# Shaping a nanobody against a spike base protein

The target is a Roseobacteraceae spike base protein of the RCAP_Rcc01079 family.

Target sequence: MTPSDTTDLAEVAIGLYVETGGALEMTTVRGETRTVQVADFSILPVGVTRVHATGTTASGIHALVLT

Starting nanobody, numbered sequentially: DVQLVESGGGLVQAGGSLRVSCAASGRTFSINIYGWFRQAPGKEREFVAAINLSRGSTYYADSVKGRFTISRDSAKNTVYLQMNSLKPEDTAVYYCAALRVEYDSDGNILGVSNYWGQGTQVTVSS

A model of the two together, with the target as the first chain:
Amino acid sequence: MTPSDTTDLAEVAIGLYVETGGALEMTTVRGETRTVQVADFSILPVGVTRVHATGTTASGIHALVLT
Amino acid sequence: DVQLVESGGGLVQAGGSLRVSCAASGRTFSINIYGWFRQAPGKEREFVAAINLSRGSTYYADSVKGRFTISRDSAKNTVYLQMNSLKPEDTAVYYCAALRVEYDSDGNILGVSNYWGQGTQVTVSS
Repeated sequence: MTPSDTTDLAEVAIGLYVETGGALEMTTVRGETRTVQVADFSILPVGVTRVHATGTTASGIHALVLT
Repeated sequence: DVQLVESGGGLVQAGGSLRVSCAASGRTFSINIYGWFRQAPGKEREFVAAINLSRGSTYYADSVKGRFTISRDSAKNTVYLQMNSLKPEDTAVYYCAALRVEYDSDGNILGVSNYWGQGTQVTVSS
């Protein structure tokens, strides 16, 4: 997925997978926006509505959605 | 602090099944997630499957959904990846990962760090 400061994820994520670590700025399902540091190949068990571009230096970010 | 040892890899024919195991030792009580990743020759390491220990929820890459199952035996402190309907494209070194999630006082994620095993080779012949 592509981080965006203005556009929410097409579907709410139940987690994120991150290939290349760094800072990850995200808005959670509770409406809080937080920046976390993540390692390469991290899986975050968090409900997410948006991954922000400005605060994010991590890359290869994949939204884990219910199927 | 946490050691991960994969086993169970090998050569299997397309359409076959194989189960790989990850034995965890050390300070495992602090681990929130176990995962399986794989790396084929000339490719980047990619996510395969994960299990959240506190909720029991599982996550799968689209390429393996319906074919692979991640599970845990807490008594043996071992995580399994059952791989069915194997394809040549599944050929890779399979790595176990243990992921520690750190939380702040409000319960928000501060960060994630991880531990890796040495990998076990899975080869699927046509």

All structures and binding effects here are model predictions, untested by experiment.

## Mutant 1

The binder's Tyr59 (CDR2) rests against target Ile14 and Leu64, and its Asn114 (CDR3) hydrogen-bonds to the target's Asp40 backbone. What do Y59R and N114H do?

The mutant ranks worse and cannot be placed reliably. Arginine may suit that nonpolar patch poorly, or histidine may miss the bond.

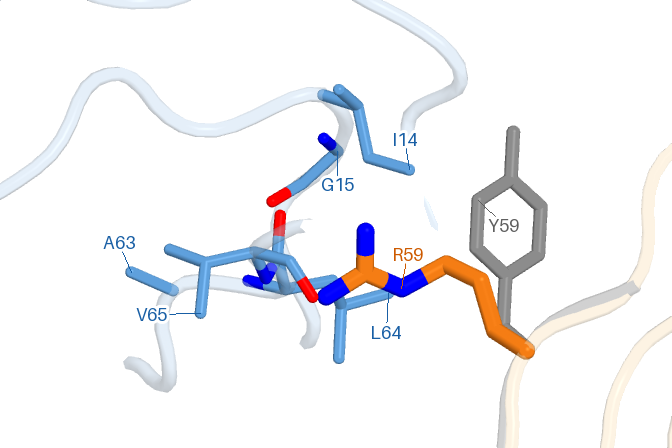
Y59R overlaid on the earlier pose near Ile14 and Leu64, with the old side chain gray, the new orange and target residues blue. Dashes in these pictures mark polar contacts in a single prediction; a bond that most other predictions lack is treated as absent in the text.

## Mutant 2

In CDR3, Asp104 forms a salt bridge with target Arg34, while Asn114 bonds to target Asp40. How do D104L and N114D fare?

They are predicted to weaken binding, leaving the pose uncertain. Leucine cannot form a salt bridge, and aspartate lacks asparagine's hydrogen-bond donor; either could matter.

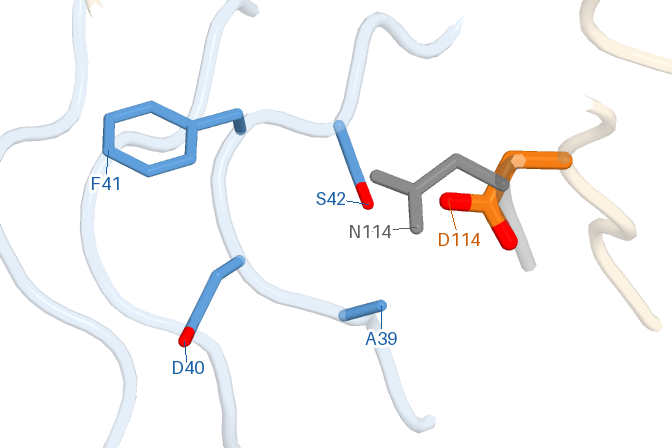
N114D beside target Asp40 and Phe41.

## Mutant 3

Leu110 (CDR3) pairs backbone to backbone with target Gln37, and Asn114 bonds to target Asp40. What follows from L110Q and N114Q?

Predicted binding diminishes, and no dependable pose emerges. Glutamine keeps asparagine's amide but may be too long, although all the changes at 114 have had company.

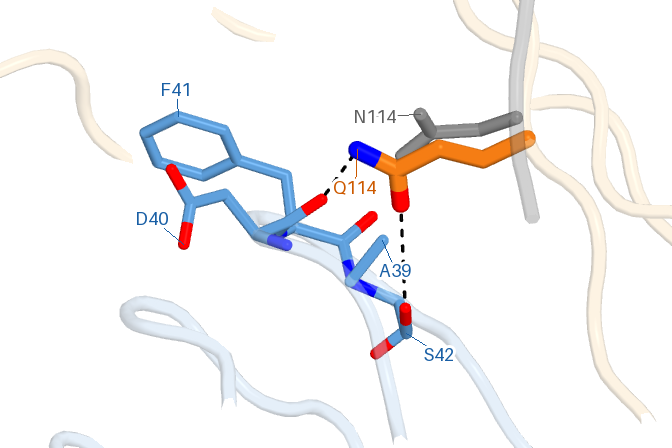
N114Q beside target Ala39 and Asp40.

## Mutant 4

In CDR3, Val101 contacts target Pro45 and Ser113 grazes target Ala39. What happens with V101F and S113N?

This pair ranks worse. Both side chains grow, but without a trustworthy pose the cause stays open.

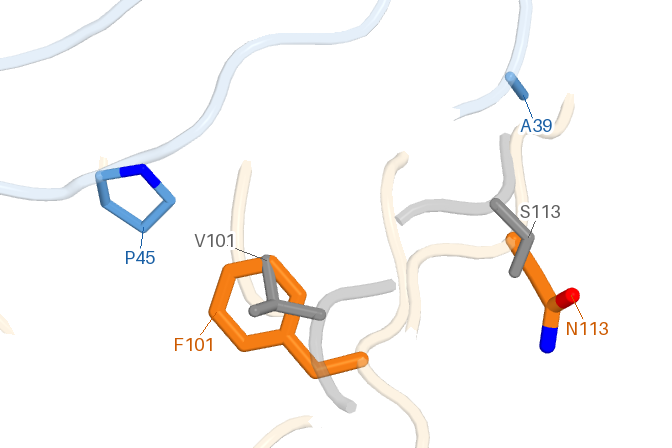
V101F and S113N overlaid on the earlier pose near target Pro45 and Ala39.

## Mutant 5

Ile33 (CDR1) lies against target Ile43 and Pro45, and Leu99 (CDR3) against target Ser42 and Ile43. How do I33E and L99N compare?

The mutant is predicted to bind more weakly, in no settled position. A charge beside the nonpolar Ile43 and Pro45 may be costly at 33.

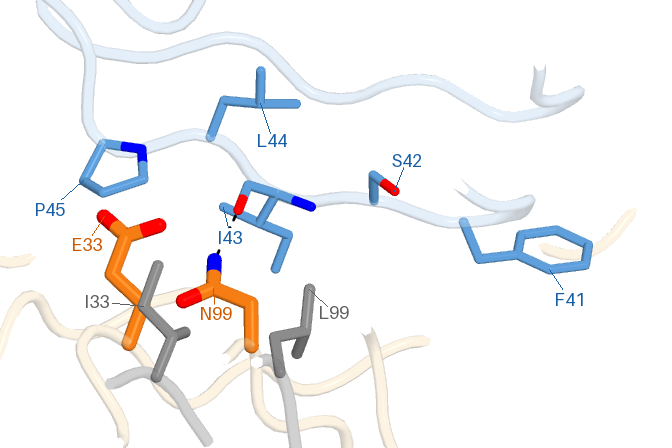
L99N and I33E near target Ser42, Ile43 and Pro45.

## Mutant 6

In CDR3, Asn108 leans on target Arg34, and Gly111 brushes target Val36 and Gln37. What do N108D and G111F bring?

They rank worse, with an unresolved pose. Aspartate could attract Arg34 yet repel the target's nearby Glu32, and phenylalanine may be too bulky.

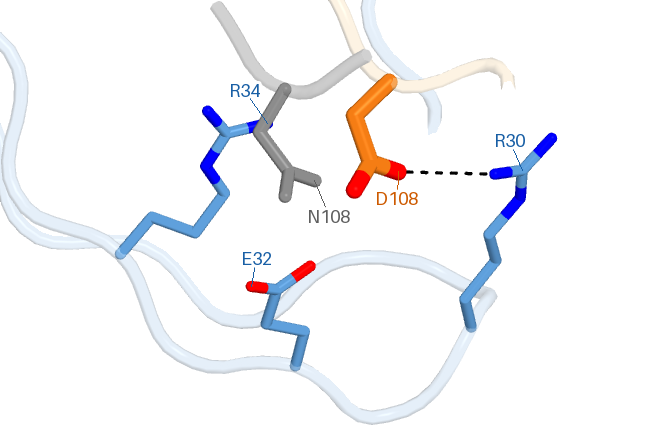
N108D near target Arg30, Glu32 and Arg34.

## Mutant 7

The binder's Leu99 contacts target Ser42 and Ile43, and its Val101 meets Pro45. What is the effect of L99E and V101F?

They are predicted to strengthen binding, making this the best design so far. Glu99 keeps leucine's contacts and adds a hydrogen bond to the Ile43 backbone, while Phe101 covers Pro45. That bond may help, and phenylalanine alone evidently does not explain mutant 4.

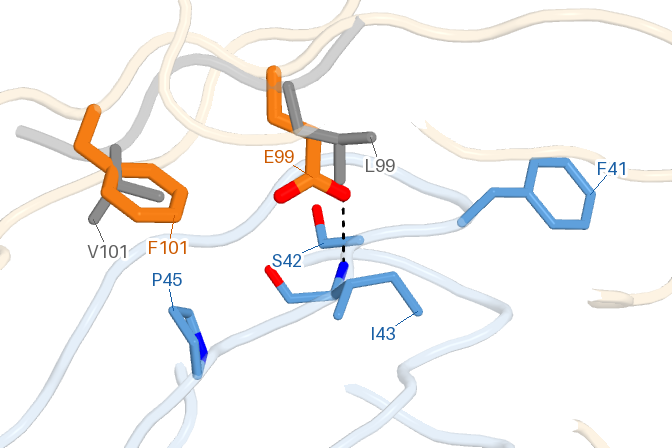
L99E and V101F against target Ser42, Ile43 and Pro45.

## Mutant 8

The binder's Ile33 touches target Ile43 and Pro45, and its Leu110 backbone bonds to Gln37. How does the design respond to I33T and L110S?

It ranks worse. Thr33 only skims Ile43, while Ser110 preserves the backbone bond. Serine's weaker preference for extended strands may contribute.

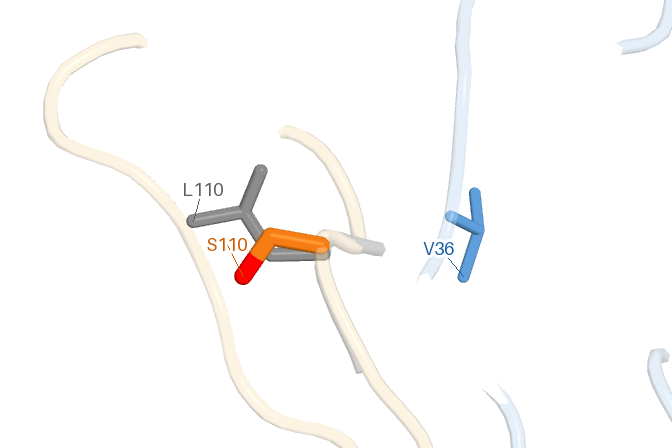
L110S near target Val36.

## Mutant 9

The binder's Tyr59 covers target Ile14 and Leu64, and its Asn114 now bonds to the Asp40 and Phe41 backbones. What about Y59G and N114F?

The mutant is predicted to bind far more weakly and lacks a credible pose. Glycine removes the ring and phenylalanine cannot donate those bonds, so both may hurt.

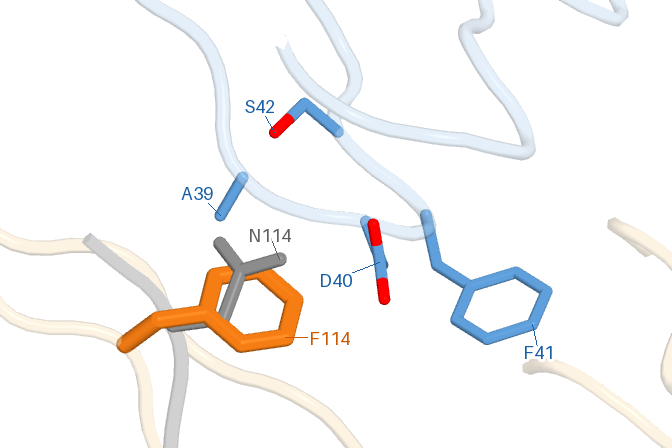
N114F overlaid on the earlier pose near target Asp40 and Phe41.

## Mutant 10

The binder's Ile33 meets target Ile43 and Pro45, while its Glu99 bonds to the Ile43 backbone. Where do I33D and E99I lead?

The result ranks far worse, with its placement in doubt. Isoleucine forfeits the hydrogen bond, and an acid at 33 may again be unwelcome.

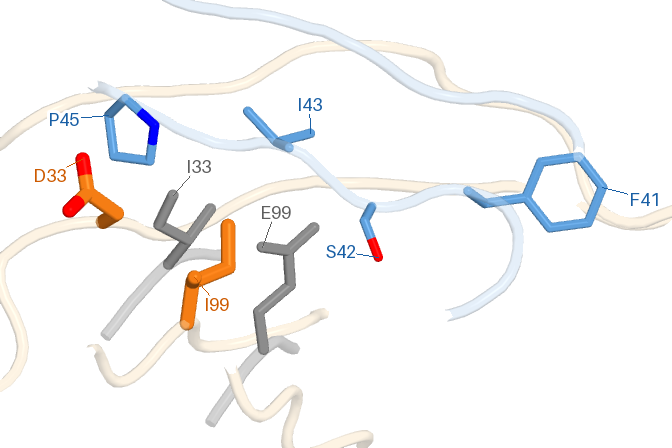
E99I and I33D near target Ile43 and Pro45.

## Mutant 11

In CDR3, Gly111 grazes target Val36 and Gln37; Val112 bonds to the Gln37 backbone and contacts Val38 and Ser42. What do G111V and V112I do?

They are predicted to boost binding, and both are kept. Val111 rests on Gln37. Ile112 nestles against Val36, Val38 and Leu44, with backbone bonds to Gln37 and Ala39. These branched side chains favor extended backbones, which probably helps pairing with the target strand.

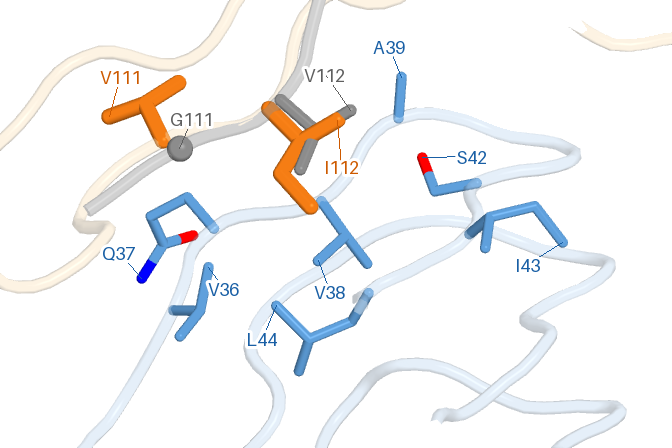
V112I and G111V along target Val36, Gln37, Val38 and Leu44.

## Mutant 12

Ala50 (CDR2) just reaches target Ile43, as Ser113 does target Ala39. How do A50H and S113T fare?

The mutant ranks better and becomes the best design so far. His50 presses against Ile43, plausibly filling a gap, while Thr113 makes no lasting target contact. The binder's Tyr59 also gains a bond to the target's Val65 backbone.

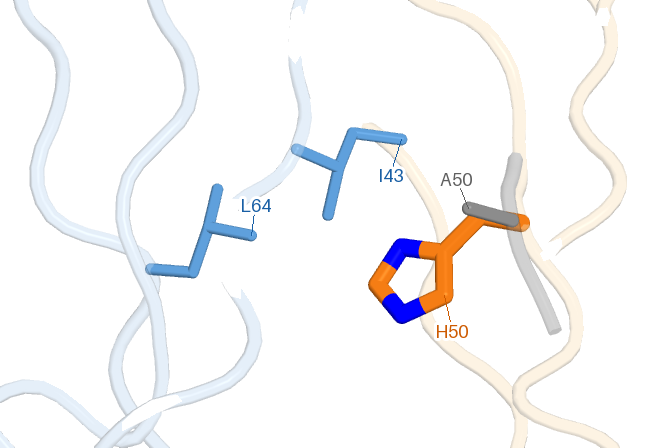
A50H beside target Ile43 and Leu64.

## Mutant 13

Arg55 (CDR2) skims target Ile14 and Pro45, Asn108 contacts target Arg34, and Leu110 pairs with target Gln37. What comes of R55M, N108Y and L110H?

Binding is predicted to weaken. Met55 loses touch, Tyr108 spans Glu32 and Arg34, and His110 keeps the backbone bond. The binder's Asp106 replaces Asp104 in the Arg34 salt bridge, and Val111 leaves Gln37, suggesting an unfavorable loop shift.

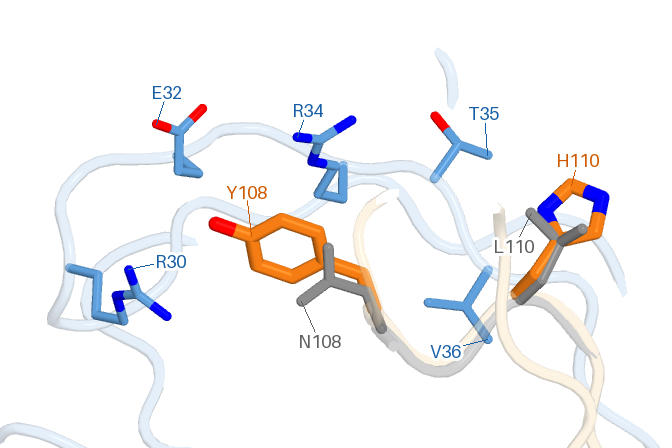
L110H and N108Y near target Glu32, Arg34 and Val36.

## Mutant 14

The binder's Ile33 contacts target Ile43 and Pro45, whereas Leu53 (CDR2) has no steady partner. What do I33A and L53T change?

The design ranks worse. Neither new residue holds a target contact, and the binder's Asp104 loses its salt bridge. The lost packing at 33 may contribute.

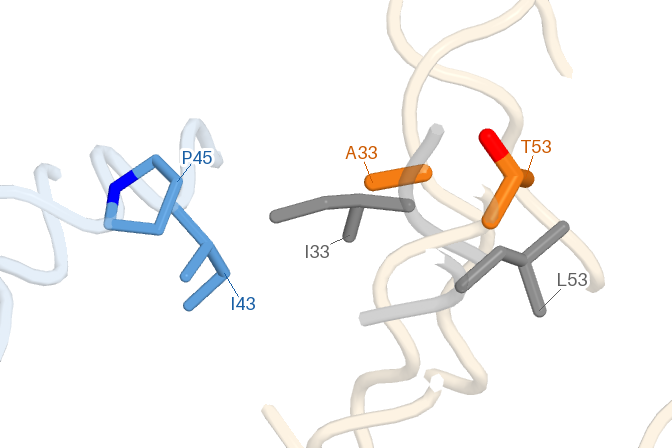
I33A and L53T near target Ile43 and Pro45.

## Mutant 15

The binder's Ile33 lies on target Ile43 and Pro45, and Asn52 (CDR2) brushes Pro45. What happens when I33A accompanies N52T?

Predicted binding is about unchanged, so mutant 12 remains the best design so far. Ala33 loses contact but Thr52 settles against Pro45, perhaps compensating with its methyl group.

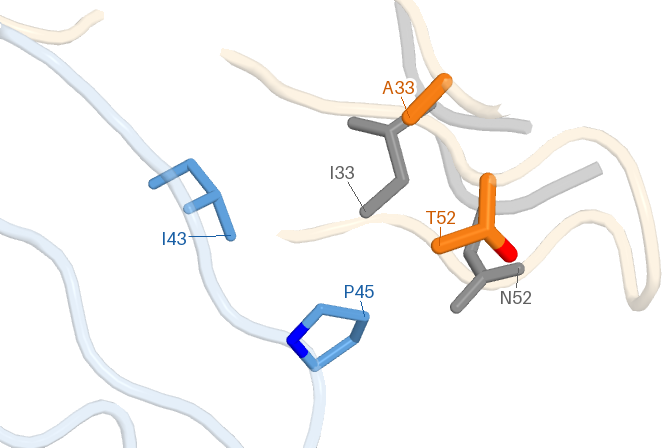
I33A and N52T near target Ile43 and Pro45.

## Mutant 16

Again the binder's Ile33 contacts target Ile43 and Pro45, and its Asn52 grazes Pro45; Tyr34 (CDR1) has no steady target contact. What do I33A, Y34M and N52T do together?

The mutant is predicted to bind far more tightly, and all three changes are kept. Thr52 and Tyr59 meet Pro45, while Ala33 and Met34 stay clear of the target. Only Y34M separates this from mutant 15, so it makes the difference in this setting. The contacts do not explain why; it may improve the nanobody's internal packing.

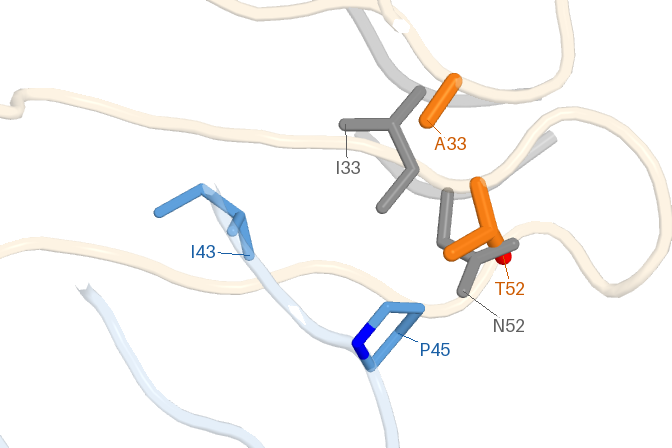
I33A and N52T beside target Ile43 and Pro45.

## Mutant 17

The binder's His50 contacts target Ile43, and its Asn108 contacts Arg34. How do H50A and N108D compare?

They rank far worse. Ala50 still touches Ile43, and Asp108 forms a salt bridge with Arg34 but sits close to the target's Glu32. Repulsion there, or the smaller side chain at 50, may outweigh the bridge.

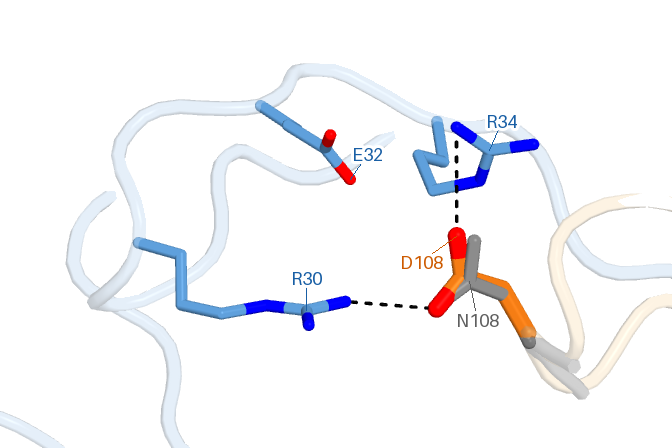
N108D near target Glu32 and Arg34.

## Mutant 18

The binder's Thr52 contacts target Pro45; Tyr59 bonds to the Ile14 backbone and touches Ile14, Pro45 and Leu64; Asp104 grazes Arg34. What follows from T52I, Y59F and D104Q?

Predicted binding diminishes sharply, and no reliable pose is found. Losing tyrosine's hydroxyl is a plausible cause, though the other changes could share the blame.

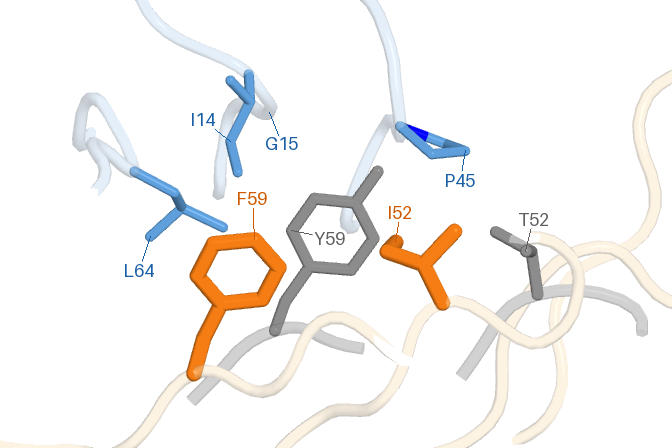
Y59F and T52I near target Ile14, Pro45 and Leu64.

## What this target wants

Mutant 16 is the best overall, ranking far above the start with a confidently modelled interface. It carries I33A, Y34M, A50H, N52T, L99E, V101F, G111V, V112I and S113T.

Final sequence: DVQLVESGGGLVQAGGSLRVSCAASGRTFSINAMGWFRQAPGKEREFVAHITLSRGSTYYADSVKGRFTISRDSAKNTVYLQMNSLKPEDTAVYYCAAERFEYDSDGNILVITNYWGQGTQVTVSS

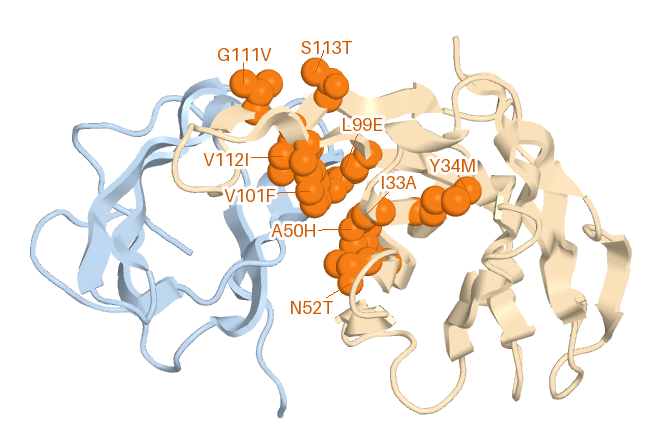
The final complex, with the target pale blue, the binder pale orange and changed side chains as orange spheres.

The predictions favor a CDR3 whose backbone at 110 and 112 pairs with target Gln37 and Ala39, with branched nonpolar side chains at 111 and 112. Binder Glu99, Asn114 and Tyr59 supply hydrogen bonds to the target backbone at Ile43, Asp40 and Ile14.

They also favor covering the target's nonpolar surface. Framework Phe37, Arg45, Phe47 and Trp116 between them cover Tyr17, Phe41 and Ile43. His50 adds a ring against Ile43, and Thr52, Phe101 and Ile109 surround Pro45. Away from the interface, Met34 is preferred to tyrosine alongside Ala33 and Thr52.

The predictions discourage acids at binder positions 33 and 108, polar replacements for Leu110, and replacing Tyr59 or Asn114. These cautions are tentative, since each comes from mutants with several changes.